# Side-chain substitutions in a minibinder for a putative gamma-glutamylcyclotransferase

The target was a putative gamma-glutamylcyclotransferase from Actinomycetota, possibly a single domain of that protein. Its site spanned strands, loops and helical segments, and faced two helices of an 80-residue minibinder.

Target sequence: MPPTSSPSPRTTSPTSGRLAPVSADPAPLFVYGSLRFPEVLHVLIDRDPTRVPASALGWRVVTLPERVYPAVIPDPHTAAPGHLLTDLTPAEWDTLDAFEADIYTLDRLTLTDGGHGWAYTCTDTPELAHQAAWSPDVFAREHLTAYVERCAAWRKRYEQAR

Starting binder: SAIEEIEEQEEELFREAIKIYKQKRKVLRQLRKAAAGGGDEDTQRELRRLYRMLESQLDAIQDKMAKLYKAREALQEQDQ

All structures and binding outcomes here came from computational prediction, not from experiment. Each trial altered the parent, the best binder up to that point, and was compared with it.

## Trial 1: p.Glu10Asp

Shortening Glu10 in binder helix 1 to aspartate was predicted to be harmful. The glutamate had hydrogen-bonded to and rested against His77 in a target loop. Aspartate may have lacked the reach, but the variant could not be placed reliably enough to tell. The parent stayed.

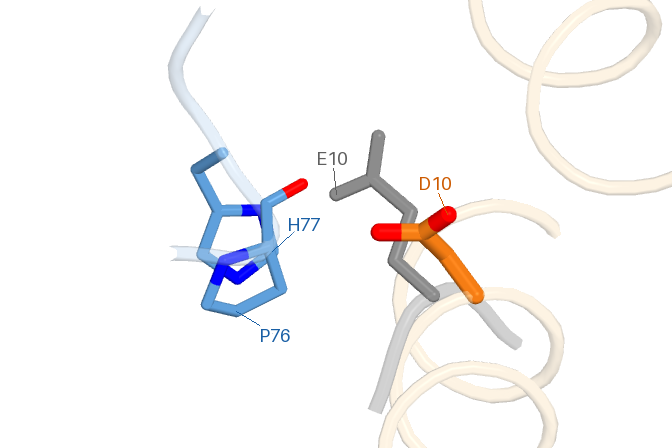
The p.Glu10Asp substitution beside target Pro76 and His77, with the old side chain gray, the new one orange and target residues blue. The close-ups each come from a single predicted structure, whose polar contacts are dashed; some don't hold up in repeat predictions, and the text doesn't count them.

## Trial 2: p.Leu28Val and p.Glu55Leu

Predicted binding was essentially unchanged by this pair, which was not kept. In helix 1, Leu28 had leaned on target Pro21, whereas valine only grazed target Thr105. In helix 2, replacing Glu55 removed a like charge near target Asp25, and the leucine just brushed target Pro21. Lost packing may have offset the relief from repulsion.

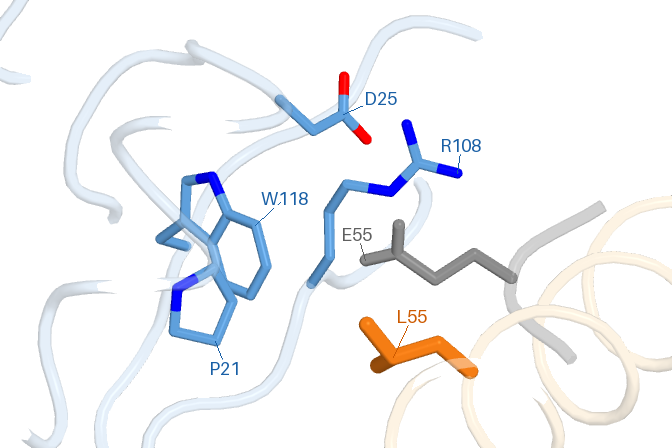
The p.Glu55Leu substitution with target Pro21, Asp25, Arg108 and Trp118.

## Trial 3: p.Gln62Tyr

Predicted affinity rose with tyrosine at position 62 of helix 2. Glutamine had both hydrogen-bonded to and packed against Thr110 on a target strand; tyrosine kept only the packing. A broad ring probably covered this surface better than an amide. The variant became the parent.

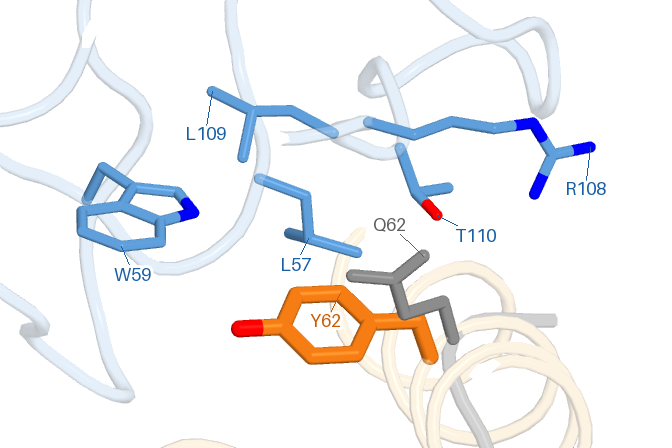
The p.Gln62Tyr substitution with target Leu57, Trp59 and Thr110.

## Trial 4: p.Glu10Lys

Reversing the charge at position 10 was expected to reduce affinity, so the parent was retained. Lysine lay against target Pro76 and lost the hydrogen bond to target His77, although binder Glu7 gained one. A positive charge may have been unwelcome beside the histidine.

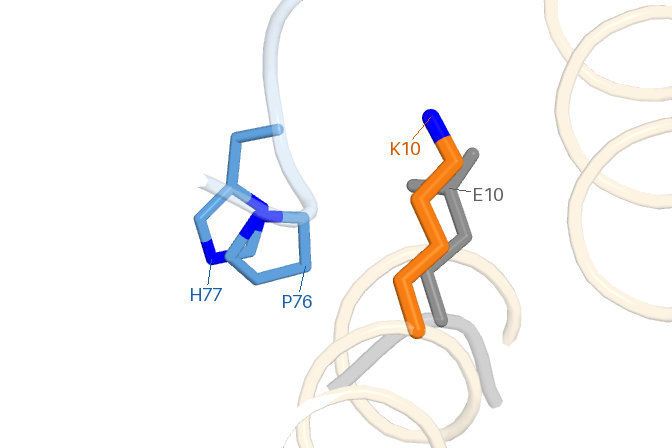
The p.Glu10Lys substitution near target Pro76 and His77.

## Trial 5: p.Phe14Arg

With arginine at position 14 of helix 1, the binder was far less likely to bind, by the model. Phenylalanine had covered target loop residues Gly58, Pro74, Asp75 and Pro76. The variant had no dependable binding orientation and was dropped. A flexible, charged chain was presumably a poor substitute for a flat ring against prolines.

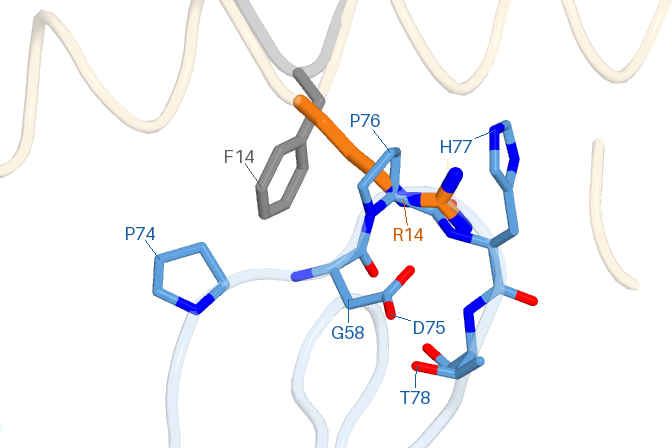
The p.Phe14Arg variant, overlaid on the parent's pose, with target Gly58, Pro74, Asp75 and Pro76.

## Trial 6: p.Asp59Pro

Predicted binding was reduced by proline at position 59 of helix 2, and the substitution was discarded. Aspartate had formed a salt bridge with target Arg108; proline made no lasting target contact. Proline also lacks the backbone NH that a helix needs, so distortion may have added to the cost.

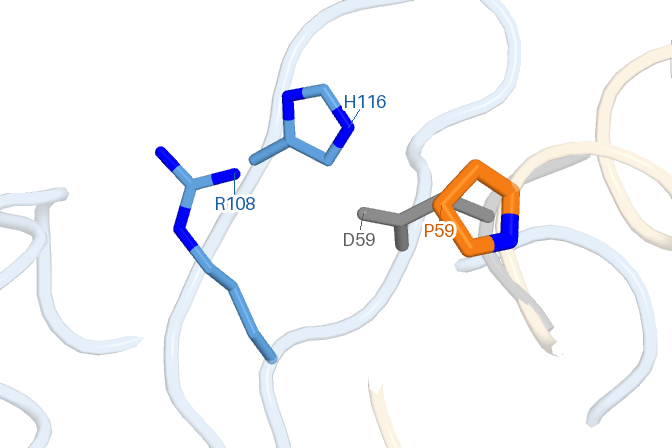
The p.Asp59Pro substitution with target Arg108 and His116.

## Trial 7: p.Tyr62Ser

Predicted affinity fell when Tyr62 became serine. Serine still touched target Thr110 and added a hydrogen bond to it, but the binder shifted on the target. As in trial 3, ring bulk seemed to matter more than that bond. Tyrosine stayed.

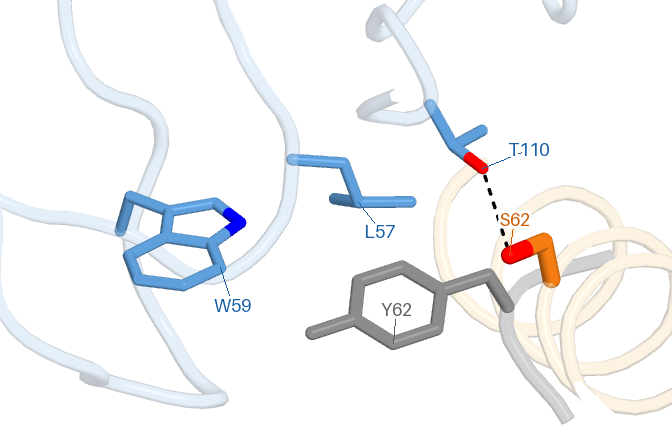
The p.Tyr62Ser substitution with target Leu57, Trp59 and Thr110.

## Trial 8: p.Phe14Tyr and p.Arg72Asn

Together, these substitutions were predicted to be harmful and were set aside. Tyr14 kept the packing on target Pro74 and Pro76 but lost target Gly58 and Asp75. In helix 2, Arg72 had hydrogen-bonded to the backbone of target His77, while the shorter asparagine found no stable partner. Either loss could have been responsible.

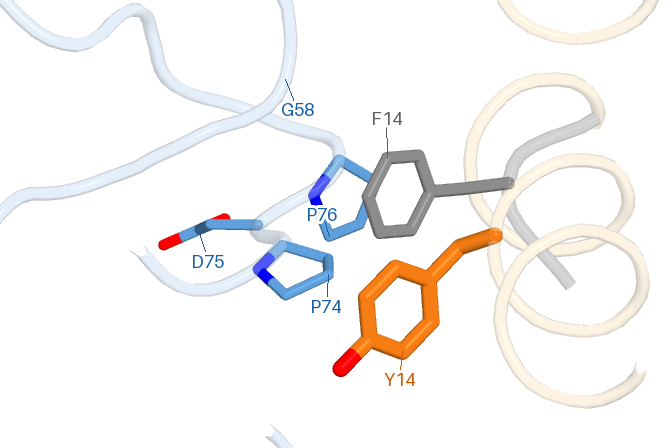
The p.Phe14Tyr substitution with target Gly58, Pro74, Asp75 and Pro76.

## Trial 9: p.Tyr21Leu and p.Leu28Phe

Predicted binding was greatly improved by this helix 1 pair, which gave the new parent. Leu21 retained the tyrosine's contact with target Trp59 but released target Asp107. Phe28 settled against target Pro21, whereas leucine in the parent had merely skimmed target Thr105. Binder Arg25 also gained a hydrogen bond to target Thr121, and binder Tyr69 reached target Thr78. Moving aromatic bulk along the helix may have seated it better, but neither substitution was tested alone.

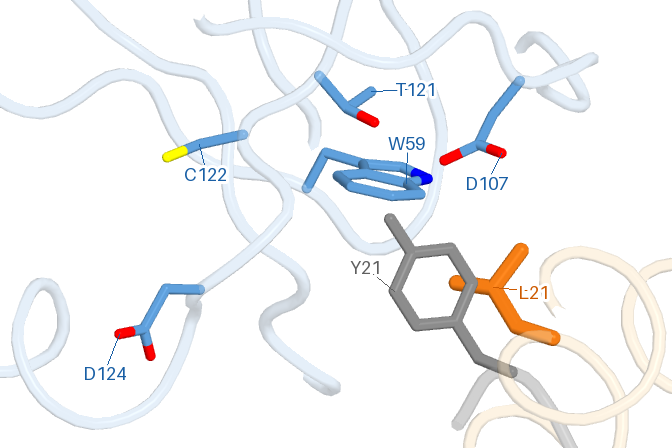
The p.Tyr21Leu substitution with target Trp59, Asp107 and Thr121.

## Trial 10: p.Arg25His

Histidine at position 25 of helix 1 was expected to reduce affinity and was not adopted. Arginine had packed against target Thr105 and Asp107, with a salt bridge to the latter and a hydrogen bond to target Thr121. Histidine kept the packing, touched target Thr123 and hydrogen-bonded to Asp107, whose salt bridge passed to binder Lys24. Binder Leu21 left target Trp59. The small ring may have spanned these strands less well.

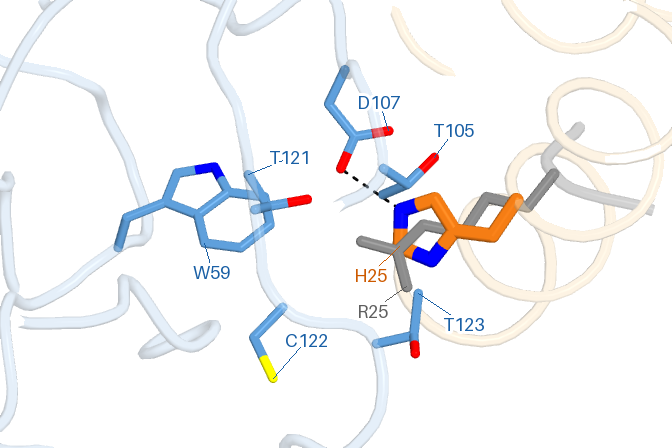
The p.Arg25His substitution with target Thr105, Asp107, Thr121 and Thr123.

## Trial 11: p.Phe28Trp and p.Tyr62His

Predicted affinity fell with this combination, and the parent stood. Trp28 lay on target Pro21 as phenylalanine had. His62 hydrogen-bonded to target Thr110 and kept its packing there, but lost tyrosine's contact with target Leu57. That loss fitted the apparent preference for bulk at position 62, although tryptophan could also have contributed.

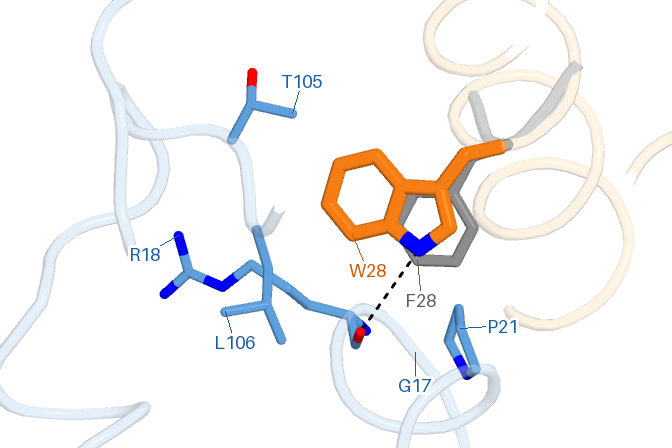
The p.Phe28Trp substitution with target Arg18, Pro21 and Leu106.

## Trial 12: p.Ala66Leu

Enlarging Ala66 in helix 2 to leucine was predicted to be helpful, and this variant became the parent. Alanine had scarcely reached target Leu57; leucine nestled against both it and target Thr112. Filling this space with a nonpolar chain apparently outweighed the loss of a hydrogen bond between binder Asp59 and target His116.

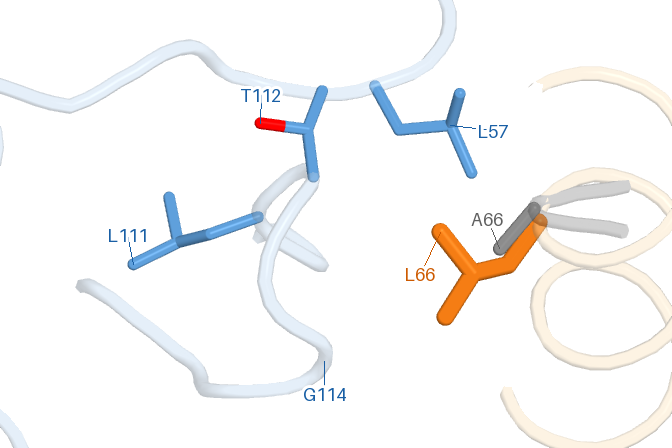
The p.Ala66Leu substitution with target Leu57 and Thr112.

## Trial 13: p.Arg32Leu

Leucine at position 32 of helix 1 was predicted to be harmless but offered no gain, so arginine stayed. Arginine had formed a salt bridge with target Asp97 and a hydrogen bond to the backbone of target Arg18, while lying against that residue's like charge. Leucine simply packed on target Gly17. Attraction and repulsion may have roughly cancelled.

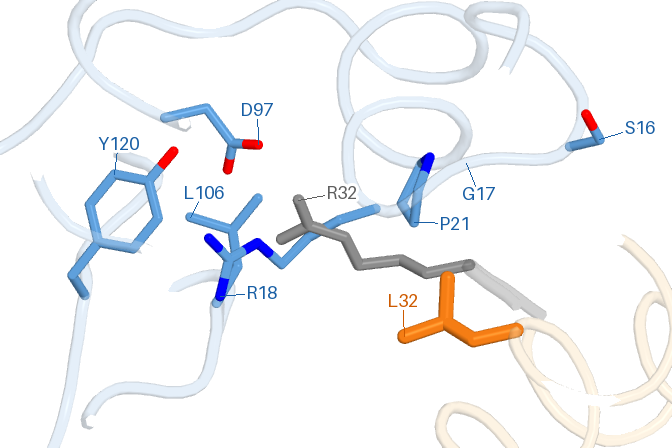
The p.Arg32Leu substitution with target Gly17, Arg18 and Asp97.

## Trial 14: p.Arg25Tyr and p.Phe28Leu

Predicted binding was about the same with this pair, which was not carried forward. Tyr25 gave up arginine's salt bridge and its bond to target Thr121, but hydrogen-bonded to target Asp107 and Thr123. Leu28 only brushed target Pro21 and Leu106, where phenylalanine had packed. New salt bridges, from binder Lys24 and Arg29 to target Asp107 and Asp124 respectively, may have compensated.

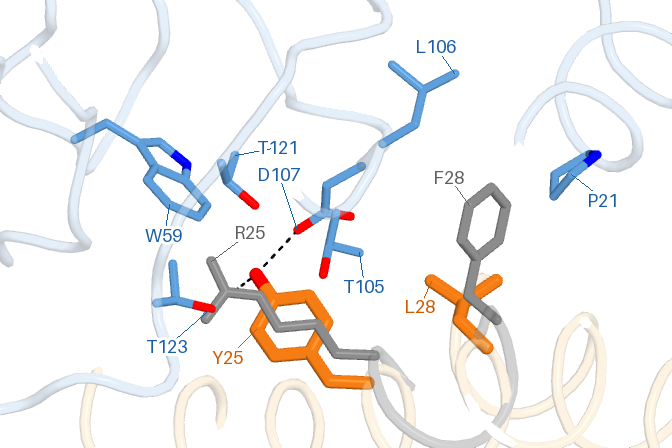
The p.Arg25Tyr and p.Phe28Leu substitutions with target Pro21, Leu106, Asp107 and Thr123.

## Trial 15: p.Glu10Met

Methionine at position 10 left predicted affinity little changed, and the parent was kept. It lost the hydrogen bond to target His77 and made only glancing contact with that residue and target Pro76. The bond therefore seemed dispensable, and could not by itself explain the aspartate and lysine results.

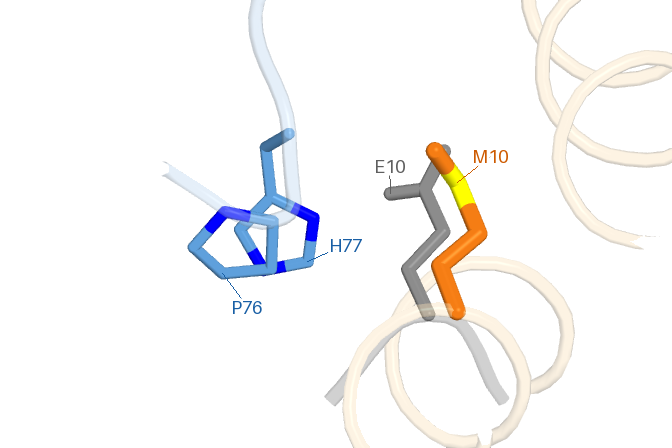
The p.Glu10Met substitution beside target Pro76 and His77.

## The resulting design

The best design came from trial 12 and carried p.Tyr21Leu, p.Leu28Phe, p.Gln62Tyr and p.Ala66Leu. Its predicted binding was greatly improved over the start, and its interface was modelled with confidence.

Final binder: SAIEEIEEQEEELFREAIKILKQKRKVFRQLRKAAAGGGDEDTQRELRRLYRMLESQLDAIYDKMLKLYKAREALQEQDQ

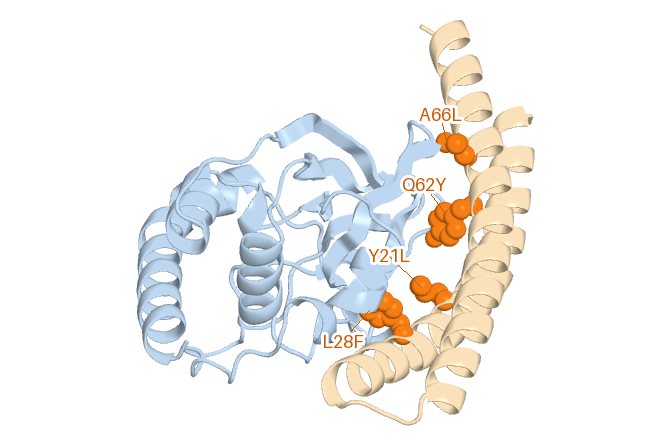
The final complex, with the target pale blue, the binder pale orange and side chains that differ from the start as orange spheres.

## What the predictions favored

The predictions favored nonpolar packing from both binder helices. Helix 1 did best with Phe14 over the target's Pro74 to Pro76 loop and with the jointly introduced Leu21 and Phe28 against target Trp59 and Pro21. On helix 2, a large ring at 62 and leucine at 66 covered target Leu57, Thr110 and Thr112, with the untested binder Tyr69 alongside.

Polar positions were more negotiable. Binder Arg25 suited target Asp107, although tyrosine was tolerated together with Leu28. Position 32 accepted arginine or leucine, and position 10, beside target His77, accepted glutamate or methionine.

The model disfavored binder aspartate or lysine at 10, histidine at 25, proline at 59, serine at 62 and, most strongly, arginine at 14. It also disfavored the pairs Tyr14 with Asn72 and Trp28 with His62.